# Side-Chain Chemistry at a Helical Face of a Phage Integrase SAM-like Domain

An asparagine in a short loop between two helices is the most distinctive feature of this site: it offers both its backbone and its side chain to a binder. The target is a phage integrase SAM-like domain-containing protein from Clostridium, and the binder is an 83-residue helical minibinder. Every structure and every outcome described here is computed; none is measured.

Target sequence: MKRLKMTRVKNDKTFRSGFKEFISNCKVKNLREATINHYEISYKQIIKYLDENIEISDINKNTFEKFIVNVKEYSNANSQTLHTYSRDLKTIFHFFMDQEYMQRFKIILPRVDKYPIEAYTDEELEKLLKKA

Starting binder sequence: SQLEMVERRYAKAVILYVIYIPRANEKLRELLIDDFEIYVYYYKQYRKAREEGASEEEIEFLYNEVRINLQNVIRVLQKIADQ

The asparagine is target Asn78. In the starting design, binder Asn72 hydrogen-bonds to its backbone and side chain, and also to target Thr81. Around this loop the binder lays three helices. Helix 1 runs along the target's C-terminal helix, where Leu125, Leu128 and Leu129 alternate with acidic residues such as Asp122, Glu124 and Glu126. Helix 2 faces target Ile41, Gln45 and Lys48. Helix 3 spans from target Arg32 and His38, past the loop, to Glu118 and Lys131. The starting design is the first template; a design replaces it only when it is a better predicted binder.

## Q71R

Mutation Q71R, in helix 3, gives a design predicted to bind about as well as the template, which stays in place. Gln71 rests against target Ile117 and hydrogen-bonds to Thr121. Arg71 keeps the Ile117 contact but exchanges the Thr121 bond for a salt bridge with Glu124. The positive charge suits this acidic helix, though one polar contact perhaps simply replaces another.

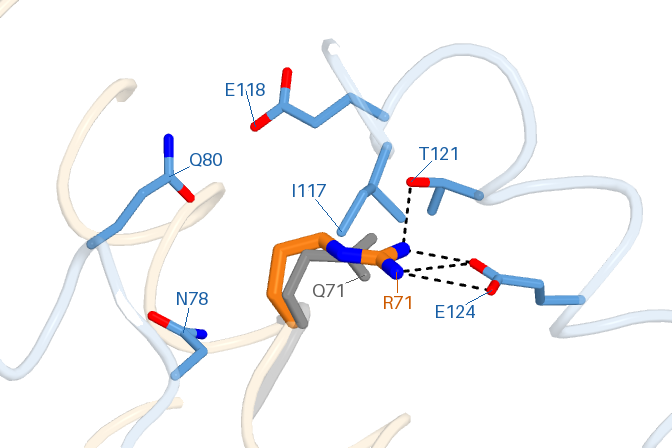
Close-up of Q71R near target Ile117, Thr121 and Glu124, with the old side chain in gray, the new one in orange and the target's residues in blue. In every panel, a dashed line is a polar contact in that particular model; the discussion ignores those that don't recur across predictions.

## R23K, E58D, Q71E and A81G

The design combining R23K in helix 1 with E58D, Q71E and A81G in helix 3 is a far poorer predicted binder, and the template is kept. In the template, Arg23 hydrogen-bonds to the backbone of target Ala132, Glu58 pairs with Arg32, Gln71 meets Ile117 and Thr121, and Ala81 lies at the edge of Leu128 and Lys131. The model places the new design too uncertainly for its contacts to be read, so they cannot explain the loss. One possible contributor is Glu71, which brings negative charge towards an already acidic helix.

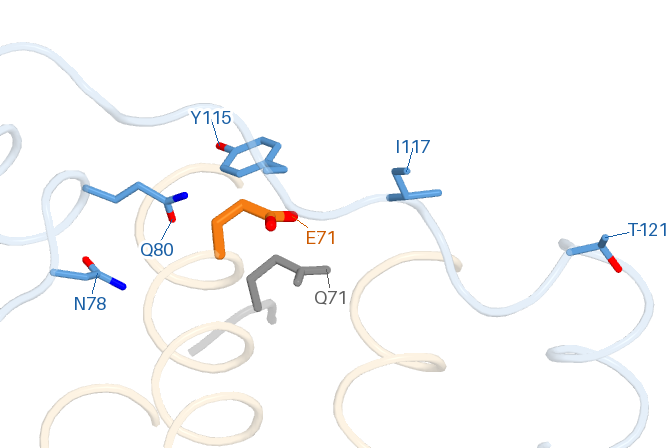
Close-up of Q71E with target Ile117 and Thr121 among the residues drawn.

## I15E

Mutation I15E, in helix 1, leaves predicted binding essentially unchanged, so the template stands. Ile15 only grazes target Leu129, whereas Glu15 lies more closely against it. A charged group is no natural partner for leucine, which may be why the closer contact brings no predicted gain.

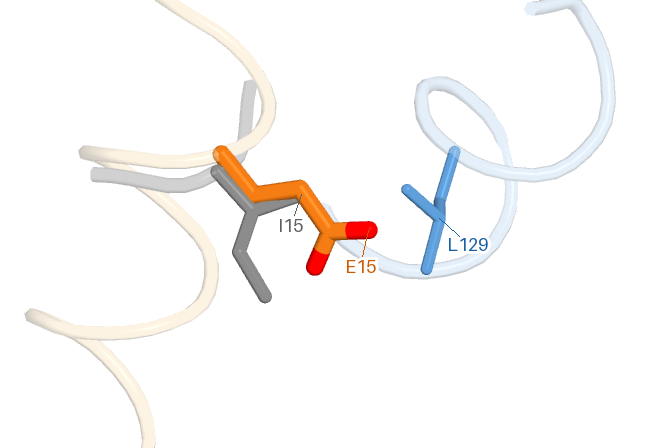
Close-up of I15E beside target Leu129.

## V6A and L16A

With V6A and L16A together in helix 1, the design is predicted to be level with the template, which is not replaced. Position 6 has no steady contact before or after. Leu16 sits against target Leu125, Leu128 and Leu129, while Ala16 retains only a slight touch on Leu129. Elsewhere, binder Ile15 settles on Leu129, Arg9 pairs with Glu118 and Glu57 pairs with Arg32. These gains may offset the lost hydrophobic surface.

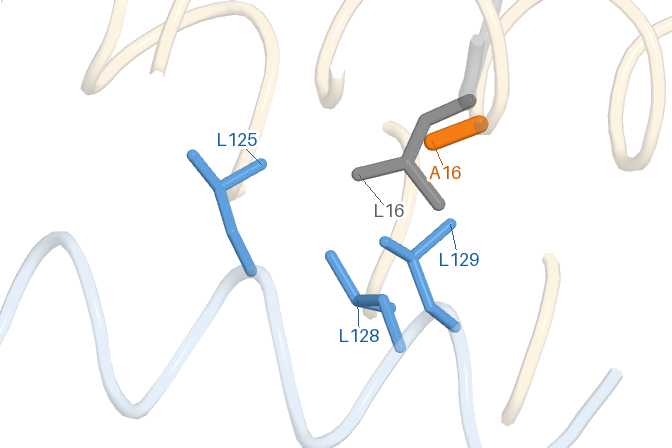
Close-up of L16A with target Leu125, Leu128 and Leu129.

## D34I, I68Y, L70H and L77A

Mutations D34I in helix 2 and I68Y, L70H and L77A in helix 3 together give a far poorer predicted binder; none is carried forward. The template's Asp34 forms a salt bridge with target Lys48, Ile68 covers Gln80 and Thr81, Leu70 just reaches Thr121, and Leu77 rests on Leu128. No reliable placement emerges for the new design, so its contacts explain nothing directly. Isoleucine at position 34 cannot pair with Lys48, and this may contribute, but the four changes cannot be separated.

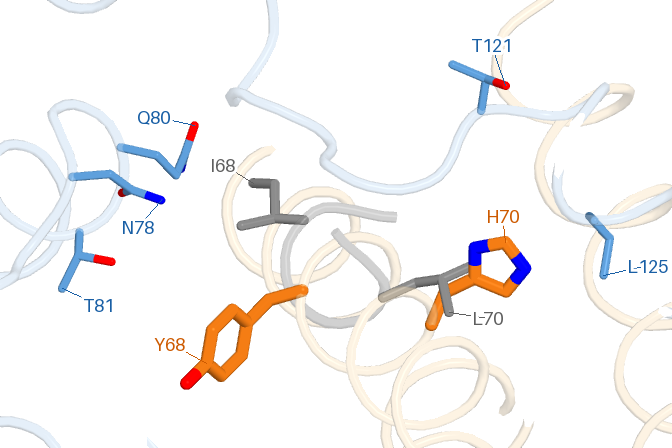
Close-up of I68Y and L70H with target Gln80, Thr81 and Thr121 among the residues drawn.

## D35N, E65Y, R75N and Q78I

The design carrying D35N in helix 2 and E65Y, R75N and Q78I in helix 3 is predicted to bind about as well as the template, which remains. Asp35 loses its hydrogen bond to target Asn76 on becoming asparagine. Glu65 has little contact, but Tyr65 lies against His38 and Thr84 and hydrogen-bonds to His38 and Arg87. Arg75 gives up a bond to the backbone of Asn76 and its packing against Asn78, leaving Asn75 with light touches. Ile78 keeps the Leu128 contact but loses the bond to Glu124, and binder Gln71 loses Thr121. The aromatic gain at position 65 may balance the polar losses.

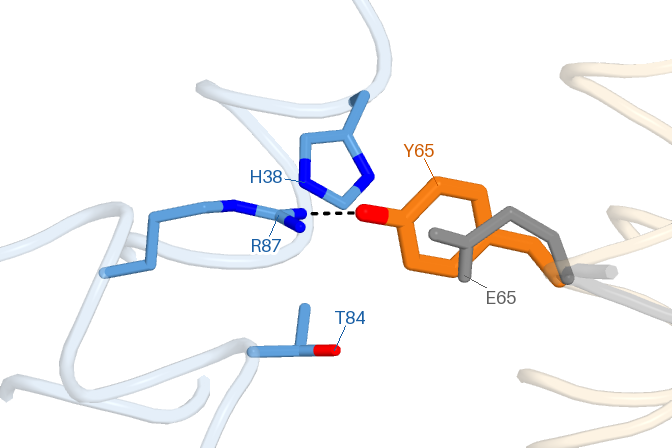
Close-up of E65Y with target His38, Thr84 and Arg87.

## R75N

Mutation R75N alone, in helix 3, yields a better predicted binder, and this design becomes the template. Arg75 hydrogen-bonds to the backbone of target Asn76 and lies against Asn78; Asn75 merely brushes Asn76. The backbone of binder Ile68 gains a bond to Asn78, while Asp35 loses Asn76 and Gln71 loses Thr121. On balance contacts are lost, so they do not account for the improvement.

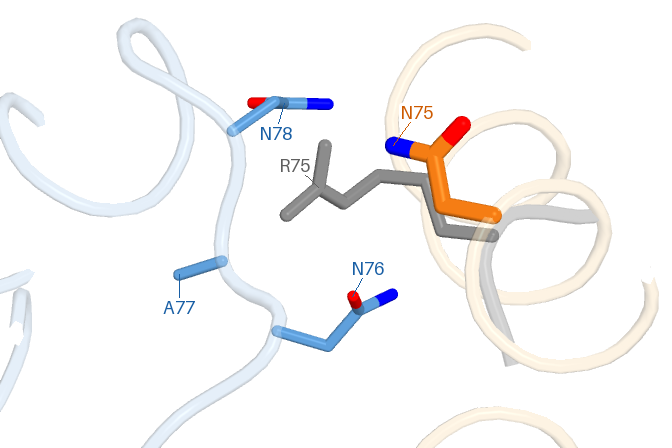
Close-up of R75N at target Asn76, Ala77 and Asn78.

## M5I, D34S, Q71R and V76A

Adding M5I in helix 1, D34S in helix 2, and Q71R and V76A in helix 3 is predicted to weaken binding greatly, and the template holds. Arg71 gains a salt bridge with target Glu124 and hydrogen bonds to Thr121 and the backbone of Ile117. Against this, Ser34 loses both the salt bridge with Lys48 and the bond to Gln45, Ala76 no longer covers Asn76, and Ile5 drops a faint contact with Glu118. Contacts from binder Tyr42, Tyr63 and Ile68 also disappear. The missing negative charge opposite Lys48 is a plausible contributor, though not an isolated one.

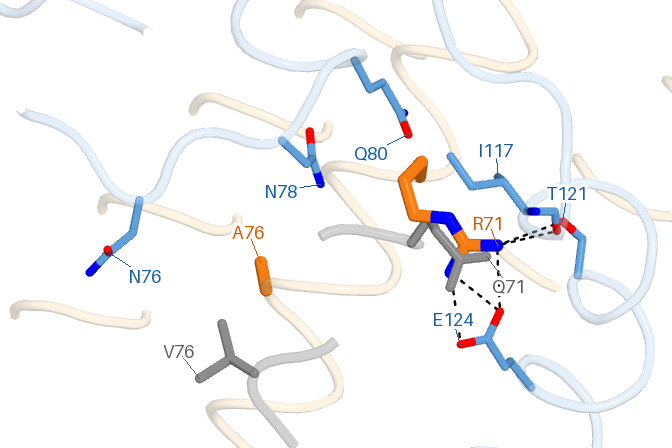
Close-up of Q71R and V76A with target Asn76, Ile117, Thr121 and Glu124 among the residues drawn.

## D35H, L62Y, Q71R and N72D

The combination of D35H in helix 2 with L62Y, Q71R and N72D in helix 3 is predicted to strengthen binding, and all four mutations enter the template. His35 lies on target Ala77 and hydrogen-bonds to the backbone of Ser75, where Asp35 hardly reaches Asn76. Tyr62 gains a slight touch on Ala34. Arg71 bridges Glu124, bonds to Thr121 and the backbone of Ile117, and covers Ile117 and Asn78. Asp72 keeps its side-chain bonds to Asn78 and Thr81, losing only a bond from its own backbone to Asn76. The broader polar network around the loop may help, but no single mutation can claim the gain.

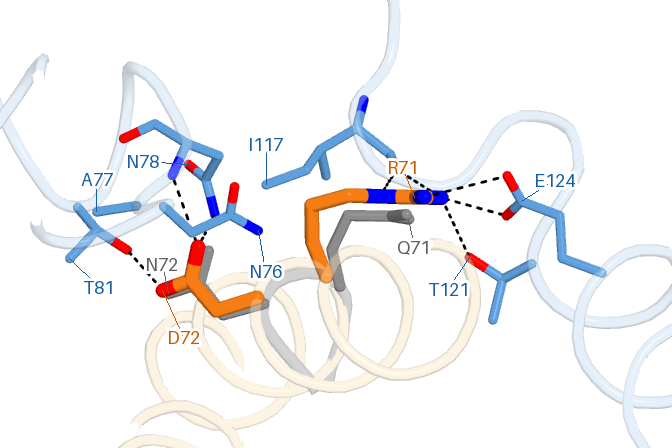
Close-up of N72D and Q71R with target Asn78, Thr81, Ile117, Thr121 and Glu124 among the residues drawn.

## K79S

Mutation K79S, near the end of helix 3, makes a poorer predicted binder, so Lys79 stays. Both side chains hydrogen-bond to target Asn76, but only lysine also lies along it. Serine's smaller size probably costs that second contact, and a new touch from binder Leu31 on Asn76 does not make up for it.

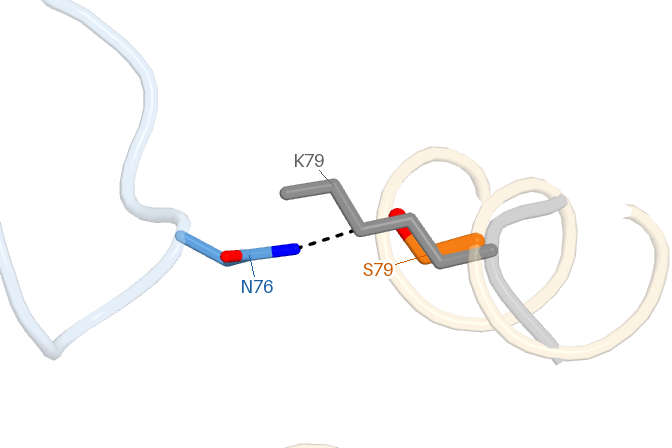
Close-up of K79S at target Asn76.

## Y42L, E58Y, E65N and D82F

With Y42L in helix 2 and E58Y, E65N and D82F in helix 3, the design is a much poorer predicted binder, and the template is retained. Leu42 loses the hydrogen bond to target His38 and the packing on Ile41; Tyr58 loses the salt bridge with Arg32; Asn65 trades a faint His38 contact for one with Val112. Phe82 covers Lys127 and Lys131 but cannot form the salt bridge that Asp82 makes with Lys131. The whole binder shifts, and His35 leaves Ser75 and Ala77. Loss of two acidic partners for basic residues fits the decline, without isolating its cause.

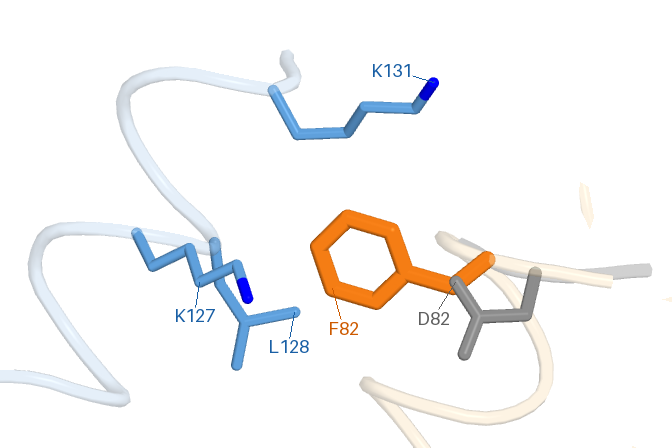
Close-up of D82F, the old binder laid onto the new pose, with target Lys127, Leu128 and Lys131.

## F61Y and Q78R

Mutations F61Y and Q78R, both in helix 3, produce a poorer predicted binder, and neither is kept. Phe61 packs against target His38, whereas Tyr61 hydrogen-bonds to it. Arg78 stays on Leu128 and turns the hydrogen bond with Glu124 into a salt bridge. Binder Glu58 loses Arg32 and Ile68 loses Ile117. Since Arg71 already pairs with Glu124, a second arginine there may add little.

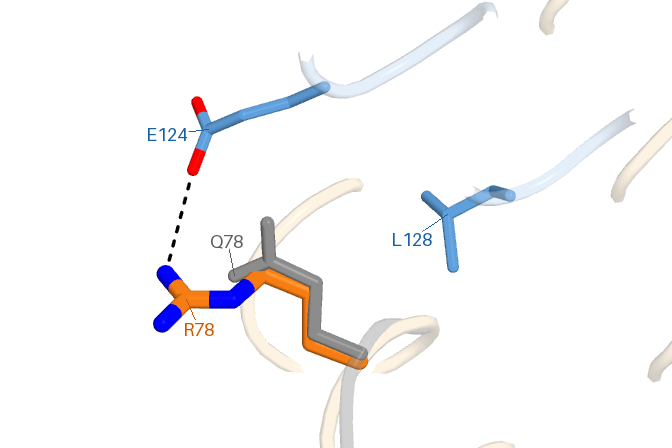
Close-up of Q78R with target Glu124 and Leu128.

## N75H

Mutation N75H, in helix 3, is predicted to weaken binding by a wide margin, and Asn75 remains. Asparagine and histidine alike make only light contact with target Asn76 and Asn78. The visible losses lie elsewhere: Glu58 from Arg32, Ile68 from Ile117, and Arg71 from Asn78. Histidine is bulkier than asparagine, as is the original arginine, so limited room beside the loop is one possible reason.

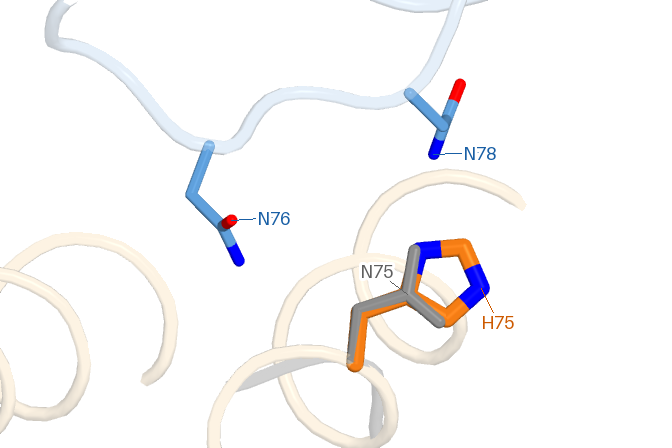
Close-up of N75H with target Asn76 and Asn78.

## E65Y and N69H

The pair E65Y and N69H, in helix 3, makes a better predicted binder, and both mutations join the template. Glu65 scarcely meets target His38; Tyr65 lies against His38 and Thr84 and hydrogen-bonds to Arg87. His69 adds light touches on Thr81 and Tyr85 where Asn69 has no steady contact. Binder Phe61 and Tyr62 now cover Ala34, although Glu58 loses Arg32. The larger aromatic surface is a likely benefit, shared between two mutations that are not tested apart.

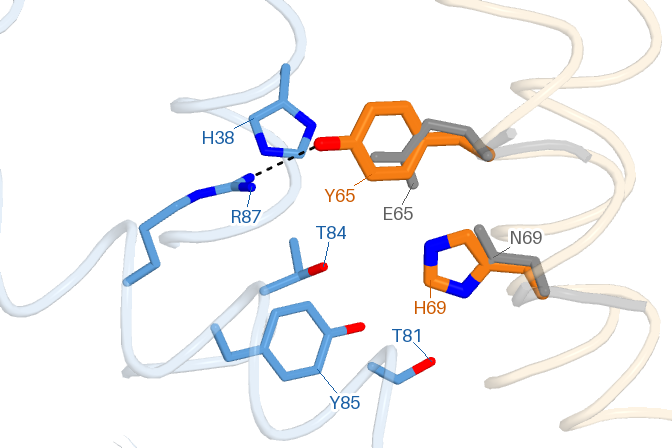
Close-up of E65Y and N69H with target His38, Thr81, Thr84, Tyr85 and Arg87.

## H35N

Mutation H35N, in helix 2, gives a poorer predicted binder, and His35 is retained. Histidine hydrogen-bonds to the backbone of target Ser75 and rests on Ala77; asparagine holds neither contact. Binder Leu31 also leaves Ser75, while the backbone of Asp72 gains a bond to Asn76. The shorter asparagine probably fails to reach what histidine does.

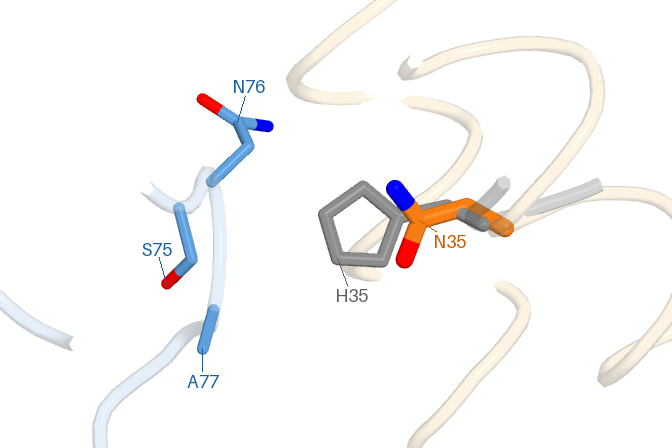
Close-up of H35N with target Ser75, Asn76 and Ala77.

## L70I and D72K

Together, L70I and D72K in helix 3 are predicted to weaken binding severely, leaving the template unchanged. Ile70 makes the same sort of slight contact as Leu70, touching target Thr121 and now Leu125. Lys72 lies against Thr81 but loses the hydrogen bonds to Thr81 and to both the backbone and side chain of Asn78. His35 and the backbone of Ile68 lose their bonds around the loop as well. Lysine's longer, positively charged side chain seems a poor substitute here, though L70I accompanies it.

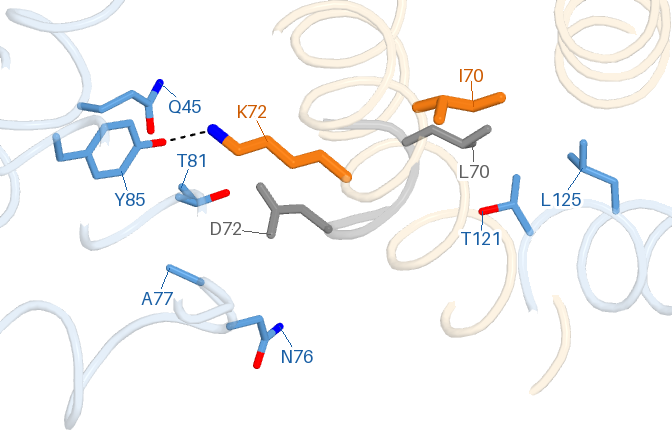
Close-up of D72K and L70I with target Asn76, Ala77, Thr81, Thr121 and Leu125 among the residues drawn.

## Y20H, L31S, I68S and L77V

The design with Y20H in helix 1, L31S in helix 2, and I68S and L77V in helix 3 is a far poorer predicted binder, and the template survives. There, Tyr20 packs on target Leu128 and bonds to its backbone, Leu31 covers Ser75, Ile68 covers Gln80 and Thr81, and Leu77 rests on Leu128. The altered design has no trustworthy placement from which to read replacement contacts. All four changes reduce side-chain size, and two put serine in place of a hydrophobic residue, so lost hydrophobic cover is a reasonable but unproven explanation.

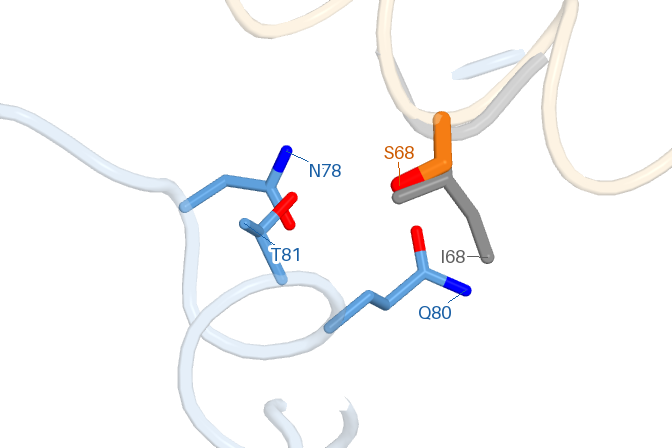
Close-up of I68S, the variant laid onto the earlier design's pose, with target Asn78, Gln80 and Thr81.

## The resulting design

The best design is therefore the one reached with E65Y and N69H. It carries D35H, L62Y, E65Y, N69H, Q71R, N72D and R75N, and is a far better predicted binder than the starting design.

Final binder sequence: SQLEMVERRYAKAVILYVIYIPRANEKLRELLIDHFEIYVYYYKQYRKAREEGASEEEIEFYYNYVRIHLRDVINVLQKIADQ

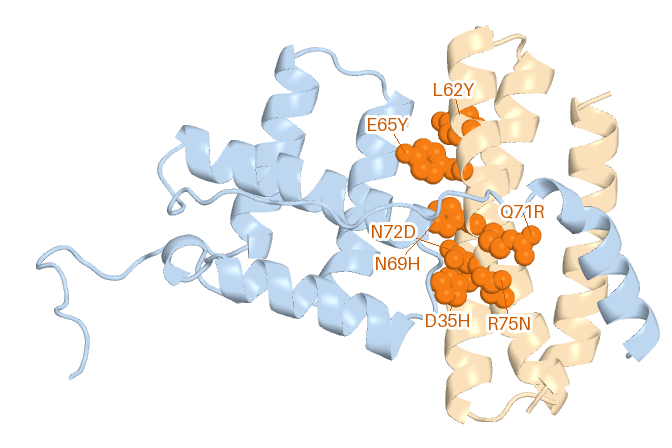
The whole final complex, with the target in pale blue, the binder in pale orange and the side chains that differ from the start as orange spheres.

## What this target wants from a binder

Around target Asn78, the predictions favor a short polar side chain at binder position 72: asparagine and aspartate both keep the bonds to Asn78 and Thr81, while lysine loses them in a much poorer design. Position 75 favors asparagine over arginine and, more strongly, over histidine, for reasons the contacts leave open. Histidine at 35 is preferred to asparagine, and lysine at 79 to serine; both were compared singly.

Against the acidic C-terminal helix, arginine at 71 is a sensible choice, but its value depends on company: alone it changes little, and it appears in both improved and weakened combinations. Glutamate there is best avoided, with the caution that it was tried only alongside other changes. Tyrosine at 65 suits His38, Thr84 and Arg87, again only in combination.

Acidic residues at 34 and 82 match Lys48 and Lys131, and every design that removes either is predicted to be far poorer, always with other mutations present. Hydrophobic residues at 20, 31, 68 and 77 cover the target's leucines and the loop's edges, and are better not trimmed together. Not every such contact is critical, since alanine at 16, paired with V6A, costs nothing noticeable. The predictions favor matching charge and size locally over simply adding contacts.